# Designing a nanobody against a mushroom BTB domain-containing protein

The target is a BTB domain-containing protein from Agaricus bisporus var. burnettii.

Target sequence: MQATTESFTSVPEDLIIRGADIVFMTDDGSKFHVHAYFFTRESVYWQQKLTGHNKPHHPLSKRYTPNDPYIIQDVDSRDLRKFLRVFYNTRYGDYSFFSKFDWIDILSIAHKWEFPQVKALSKRYLGTMGYGVVERTCGVHCTRIVDDEMIDRSYPNQVYLISCGHEI

Starting nanobody binder, numbered sequentially along the chain: QVKLQESGGGLVQPGESLTLSCAVSVRLKDLISTGWYRQAPGKQREMVASILGKVFLKYLDSVKGRFTVSRDNTKNTVKLQMNSLKPEDTAIYYCNAVKQGPPDDDEYWGQGTQVTVSS

In silico complex, binder last:
Amino acid sequence: MQATTESFTSVPEDLIIRGADIVFMTDDGSKFHVHAYFFTRESVYWQQKLTGHNKPHHPLSKRYTPNDPYIIQDVDSRDLRKFLRVFYNTRYGDYSFFSKFDWIDILSIAHKWEFPQVKALSKRYLGTMGYGVVERTCGVHCTRIVDDEMIDRSYPNQVYLISCGHEI
Amino acid sequence: QVKLQESGGGLVQPGESLTLSCAVSVRLKDLISTGWYRQAPGKQREMVASILGKVFLKYLDSVKGRFTVSRDNTKNTVKLQMNSLKPEDTAIYYCNAVKQGPPDDDEYWGQGTQVTVSS
């Protein structure tokens, strides 16, 4: 018996968005043509990553191209697609297509990438579904460092967001 | 702190092959790119081959089809297979790696290994 594992690496046409000026690529080689503006306006984390204080005088559209994309290592392509639908949803104000598990995934990304408005949106929807969200800050003497995906799902009906490893 | 150690350079005749190896002191999955640059005497350093993420390969046009970059996650090494070598390939070859950091990425270089293709 031959076990075959196929990676579904694709760039579907519905991921090509008019006026997009940067390309992200996840570790599986999936490319995402997006508007940097959503990231730099809403996230100080991404503002620092994309506008780099030591970068040359090049516009973003020339730095992160299909042949030289920005590599995303901490979010896989499936989760990135979910996250991007928050910004590119054409059914304005209607996120009924997201399950509680989708919101947990989105919240994890929004927490890690410092999107305060997406975090608030995720918390609100999870709250309507009976889920509490508890944020913890790892103090100076924190003895446990959790991976960059900072949701602990071991507690039913509670979602914990943990911030560690960013203290000086 | 990423340390890179190149090996495998040497003197060869035109048409021969060499394999360069770069030992990396951190897990390759923790790097956003790894690859090879070269610098010939009197010329600027240029990218020869790189791996972006895990699967995206880039090559200098003049080496496409002759050079192959790859990585071995179990040995924590990055390799450059150089076939059909030409005198124009004579250069010091440098291993390069980039680690994502806040806010700017950190770039690391090896000390280089000499490749000489006799004319």

All structures and outcomes here are computed predictions, not laboratory measurements.

## Candidate 1

Q: What happens with the binder substitutions D to S at position 30 (CDR1) and P to A at position 103 (CDR3)?

A: Predicted binding is improved, and both carry forward. Position 30 grazes target Q73 either way. P103 rests against target Q48, whereas A103 lightly touches target Q48, K49 and K55. These contacts do not explain the gain, though removing proline may free the loop's backbone.

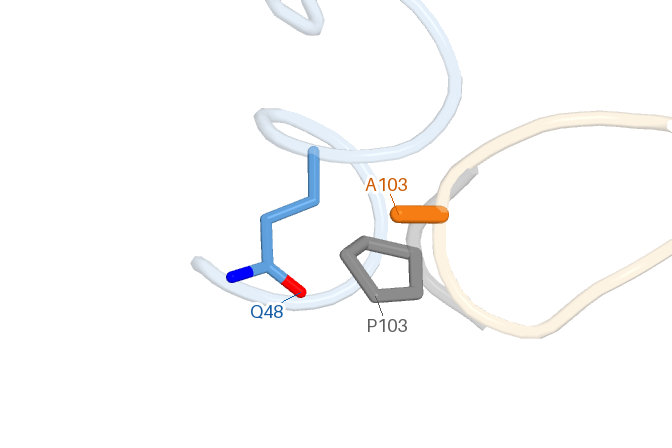
P to A at position 103 near target Q48, with the old side chain gray, the new one orange and target residues blue. Only one of the repeated predictions is pictured each time, with dashes for its possible hydrogen bonds; the text counts only contacts that most of the models share.

## Candidate 2

Q: How about F to L at position 56 (CDR2) with D to H at position 104 (CDR3)?

A: Computed binding goes down, so the running best stands. Beforehand, F56 lies against target M25, K31 and N67, and D104 hydrogen-bonds to target N54. The candidate cannot be placed reliably, and either substitution could be responsible.

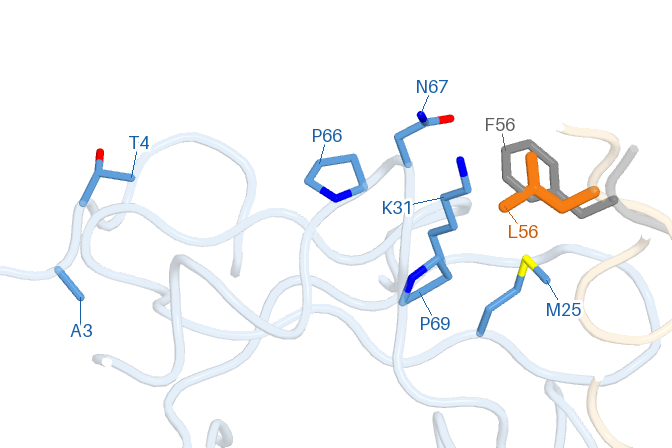
F to L at position 56, with target M25, K31 and N67.

## Candidate 3

Q: What follows from F to Y at position 56 and A to R at position 103?

A: Predicted binding is greatly reduced, and neither is kept. Tyrosine adds a hydroxyl to the ring that meets target M25, while arginine puts positive charge where alanine grazes target K49 and K55. Repulsion is plausible, but there is no dependable structure to check.

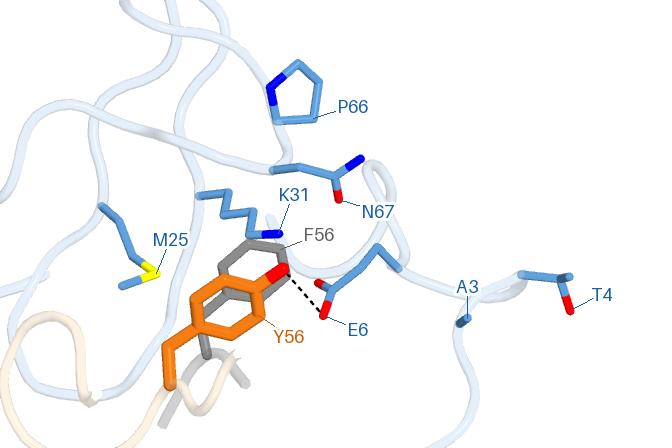
F to Y at position 56, with target M25, K31 and N67.

## Candidate 4

Q: How does CDR2 respond to K to R at position 54 and F to S at position 56?

A: The calculation disfavors the pair, which is dropped. In a shifted pose, R54 keeps the salt bridge to target D27 and adds a backbone hydrogen bond. S56 retains target M25 but loses K31 and N67, suggesting that the missing ring outweighs the added bond.

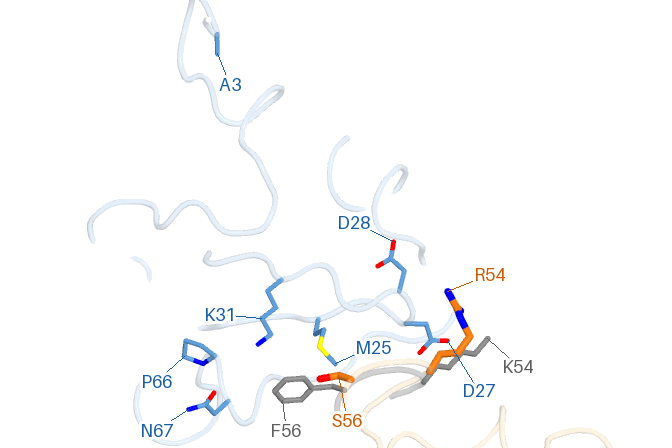
F to S at position 56 and K to R at position 54, with target M25, D27, K31 and N67.

## Candidate 5

Q: What does Q to R at position 100, in CDR3, do alone?

A: Computed binding goes up, making this the running best. Arginine preserves glutamine's hydrogen bonds to target Y70 and the I71 backbone, and also lies against Y70. That packing by the longer side chain probably helps, as may a new hydrogen bond from the binder's P102 backbone to target K49.

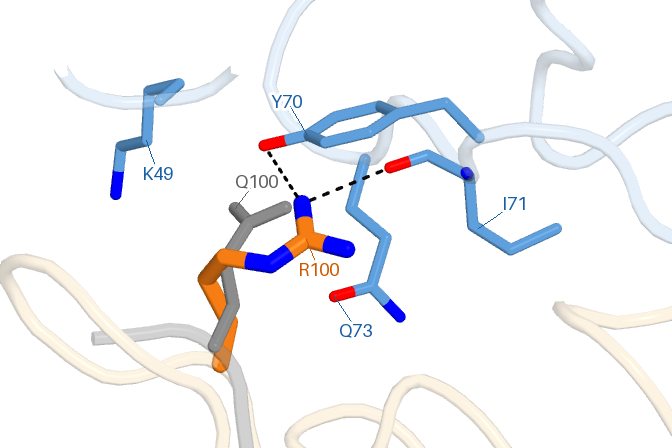
Q to R at position 100, with target K49, Y70 and I71.

## Candidate 6

Q: And K to Y at position 58, in CDR2?

A: Predicted binding is sharply reduced, so the running best keeps lysine. K58 hydrogen-bonds to the backbone of target N67, while the tyrosine version has no trustworthy placement. Losing that bond may matter in this setting, but hardly explains so large a drop.

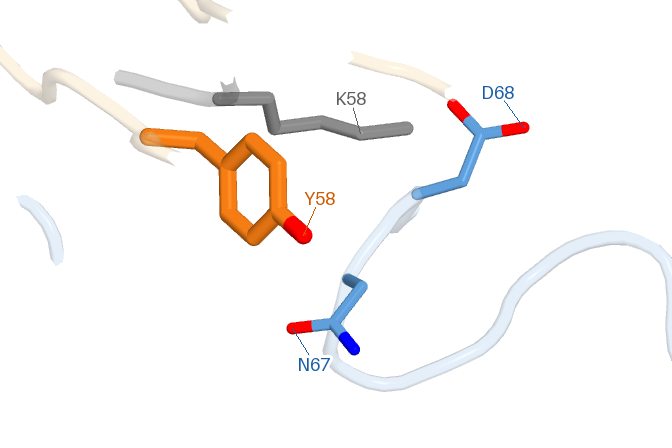
K to Y at position 58, with target N67 and D68.

## Candidate 7

Q: What comes of L to H at position 31, L to A at position 52 and R to P at position 100?

A: The calculation strongly disfavors them, and none is retained. In the running best, the L31 backbone bonds to target Q73, L52 skims the surface around target I71, and R100 engages target Y70 and I71. Proline cannot donate arginine's hydrogen bonds, but with all three CDRs altered and no reliable pose, the cause stays open.

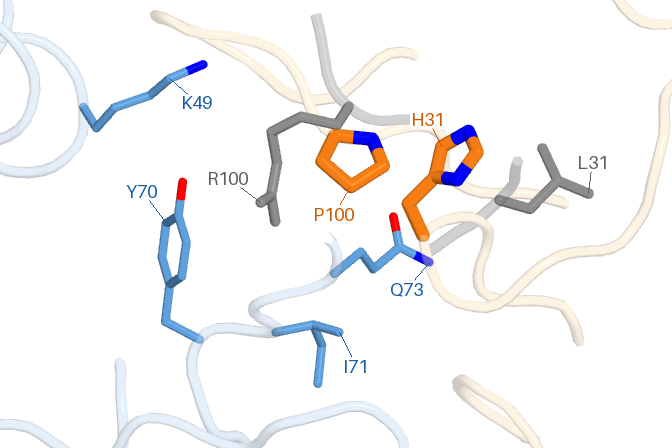
R to P at position 100 and L to H at position 31, laid onto the earlier pose, with target Y70, I71 and Q73.

## Candidate 8

Q: How do F to H at position 56, R to Q at position 100 and A to S at position 103 fare?

A: Computed binding goes down, leaving the running best in place. H56 keeps target M25 and bonds to the N67 backbone, but loses K31. Q100 gives up packing against target Y70, and S103 lacks the backbone bond that A103 now makes to target K55. Binder V55, K58 and P102 also lose contacts, so the cost may be shared.

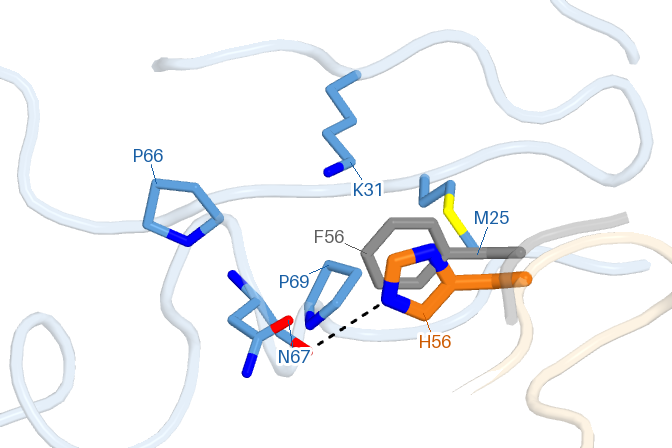
F to H at position 56, with target M25, K31 and N67.

## Candidate 9

Q: What about S to K at position 33, K to Y at position 58 and D to M at position 104?

A: Predicted binding is improved, and all three carry forward. In CDR1, where serine has no steady contact, K33 forms a salt bridge with target D68. Y58 rests against target N67 instead of hydrogen-bonding to it. M104 trades polar links to target N54 and K55 for packing against G52 and H53.

The binder shifts, bringing its framework M47 onto target D68, while its L31, K54 and V55 lose contacts. Since Y58 alone is strongly disfavored, its effect appears to depend on the accompanying substitutions.

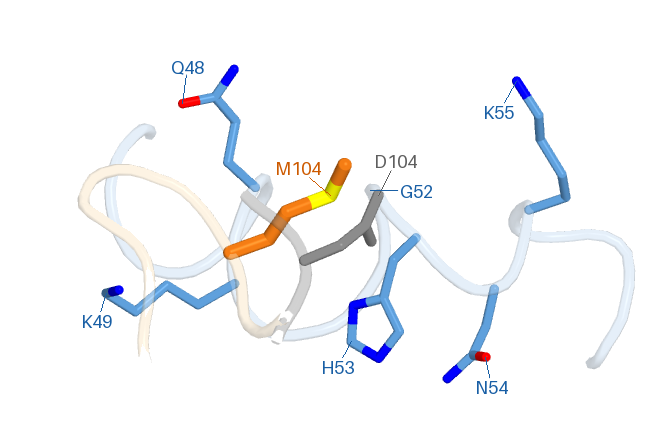
D to M at position 104, with target G52, H53, N54 and K55.

## Candidate 10

Q: How does CDR3 respond to G to S at position 101 and P to T at position 102?

A: The calculation favors the pair, which joins the running best. Before and after, position 101 bonds through its backbone to target K49, and position 102 only brushes that lysine. These contacts leave the gain unexplained, though the pose shifts and loop shape may contribute.

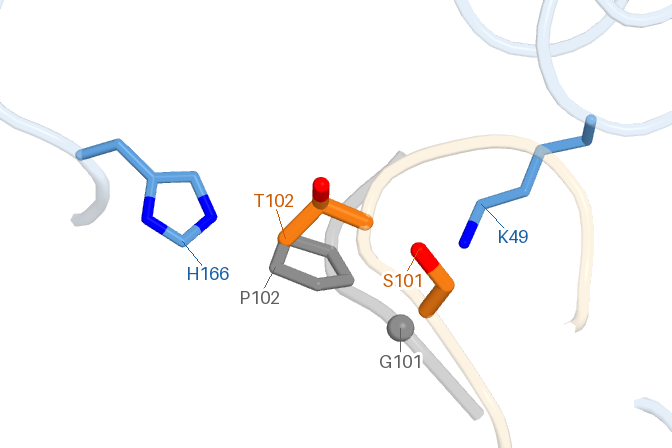
P to T at position 102 and G to S at position 101, with target K49 and H166.

## Candidate 11

Q: What follows from I to S at position 32, F to Y at position 56 and A to L at position 103?

A: Computed binding goes down steeply, and all are discarded. S32 settles against target I71, which isoleucine only grazes. Y56 hydrogen-bonds to target K31 but leaves the D27–G29 loop. As the pose moves, position 103 loses its backbone bond, by now to target K49, and R100 loses its bond to target I71. The new contacts apparently cannot compensate.

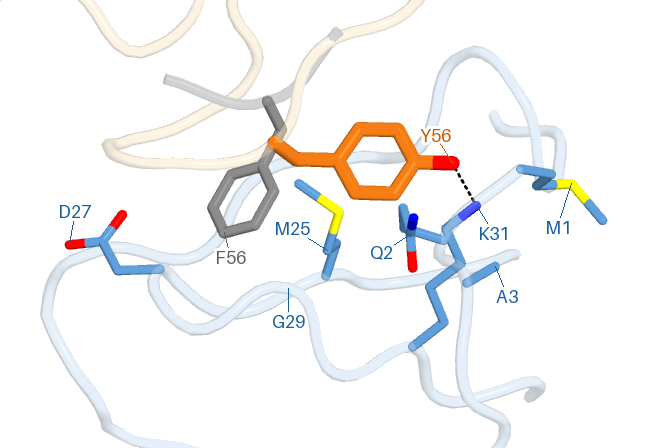
F to Y at position 56, with target M25, D27, G29 and K31.

## Candidate 12

Q: How about Y to R at position 58 with S to T at position 101?

A: Predicted binding is greatly reduced, so neither stays. R58 adds a salt bridge to target D68 and a bond to the N67 backbone, and T101 preserves the bond to target K49. However, the binder moves, taking F56 off target D28 and G29, and M104 off target G52. Local gains may cost packing elsewhere.

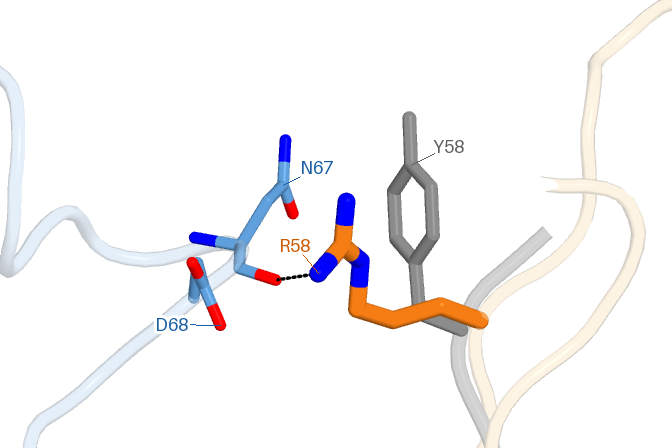
Y to R at position 58, with target N67 and D68.

## Candidate 13

Q: What do F to E at position 56, Y to K at position 58 and M to D at position 104 do?

A: The set is strongly disfavored by the calculation and dropped. In a shifted pose, E56 pairs with target K31 but leaves the D27–G29 loop, while K58 still meets target N67. D104 merely brushes target H53 and N54, losing methionine's packing and backbone bond to target Q48. Carboxylates seem poor replacements for these nonpolar side chains.

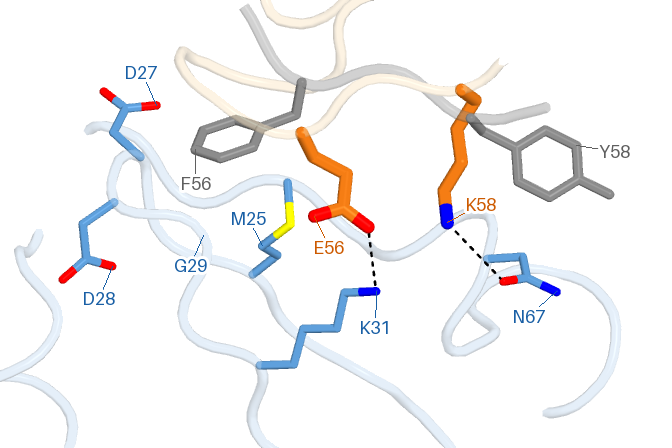
F to E at position 56 and Y to K at position 58, with target M25, K31 and N67.

## Candidate 14

Q: What happens with L to V at position 52 and A to D at position 103?

A: Computed binding goes far down, and the running best holds. L52 lightly touches target M25, N67–P69 and I71, and the A103 backbone bonds to target K49. Branched valine or charged aspartate might disturb these loops, but the candidate's placement is too uncertain to tell.

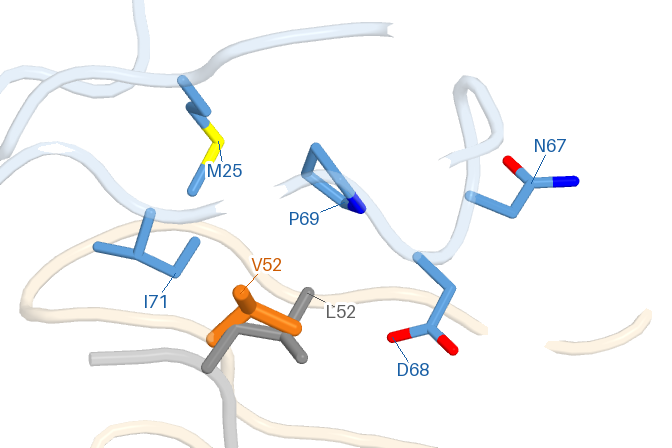
L to V at position 52, with target M25, P69 and I71.

## Candidate 15

Q: What does S to D at position 101 do alone?

A: Predicted binding is reduced, so serine stays. Although aspartate might be expected to attract target K49, the pose shifts and the backbone hydrogen bond to that lysine gives way to a glancing contact. Backbone placement seems to matter more here than opposite charge.

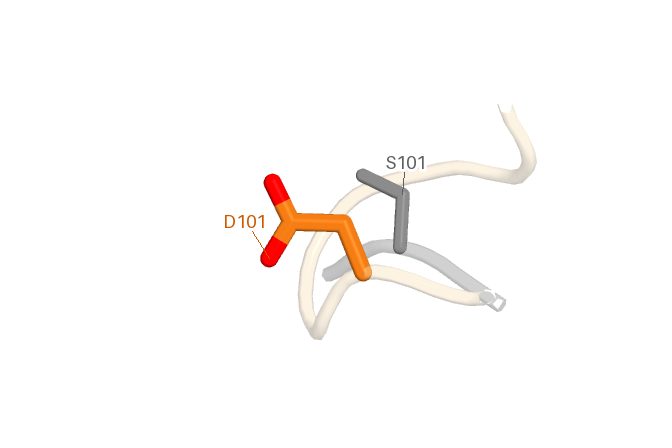
S to D at position 101, with no target residue near enough to draw.

## Candidate 16

Q: How do I to L at position 32, K to F at position 33 and F to E at position 56 fare?

A: The calculation heavily disfavors them, and none carries forward. No reliable pose emerges. I32 only grazes target I71 and Q73, so likelier causes are losing the K33 salt bridge to target D68, or putting negative charge where F56 meets target D27 and D28.

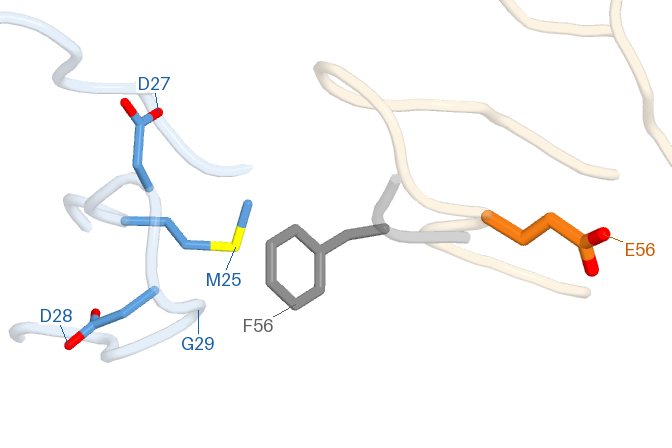
F to E at position 56, laid onto the earlier pose, with target M25, D27, D28 and G29.

## Candidate 17

Q: What comes of L to H at position 52, Y to F at position 58 and E to D at position 107?

A: Computed binding goes down, and the running best remains. H52 sits more firmly against target D68 than leucine does, and F58 still meets target N67. In CDR3, D107 loses glutamate's salt bridge to target K62, perhaps through shorter reach. The pose also shifts, drawing F56 off target D28 and G29.

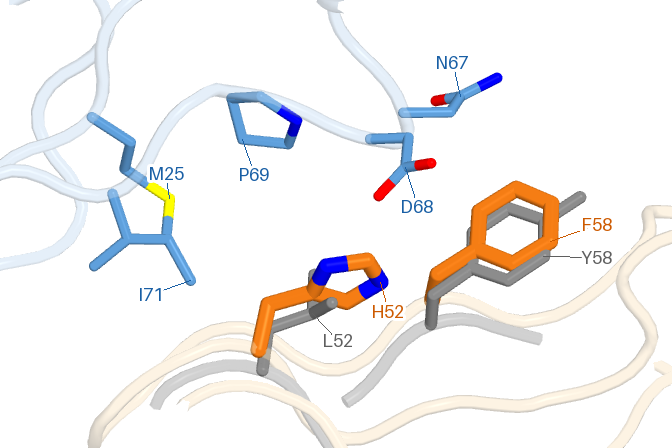
L to H at position 52 and Y to F at position 58, with target N67, D68 and I71.

## What the target wants from a binder

The overall best is candidate 10: QVKLQESGGGLVQPGESLTLSCAVSVRLKSLIKTGWYRQAPGKQREMVASILGKVFLYYLDSVKGRFTVSRDNTKNTVKLQMNSLKPEDTAIYYCNAVKRSTAMDDEYWGQGTQVTVSS

Its predicted binding is greatly improved over the start, with moderate confidence in the modelled interface. It carries the new residues S30, K33, Y58, R100, S101, T102, A103 and M104.

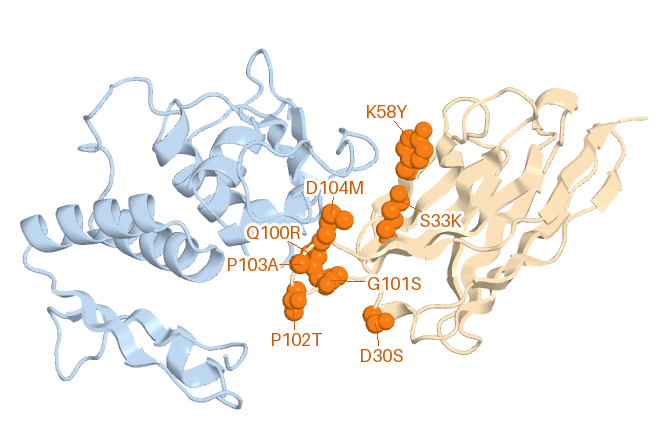
The whole final complex, with the target pale blue, the binder pale orange and side chains that differ from the start as orange spheres.

In CDR3, the predictions favor a long hydrogen-bond donor, arginine, at position 100 against target Y70 and I71, the only gain traced to a single substitution. They favor small, uncharged residues at 101 and 103, whose backbones bond to target K49. Flexible, nonpolar M104 lies against target T51, G52 and S61, and acidic E107 reaches target K62.

Elsewhere, they favor positive K33 and framework M47 at target D68, and phenylalanine at 56 across target M25 and the D27–G29 loop. Y58 against target N67 is favored only alongside binder K33 and M104.

The predictions argue against aspartate at 101 and against replacing F56 or L52, although those two are only ever changed together with other positions. They also discourage adding a salt bridge at the expense of existing packing.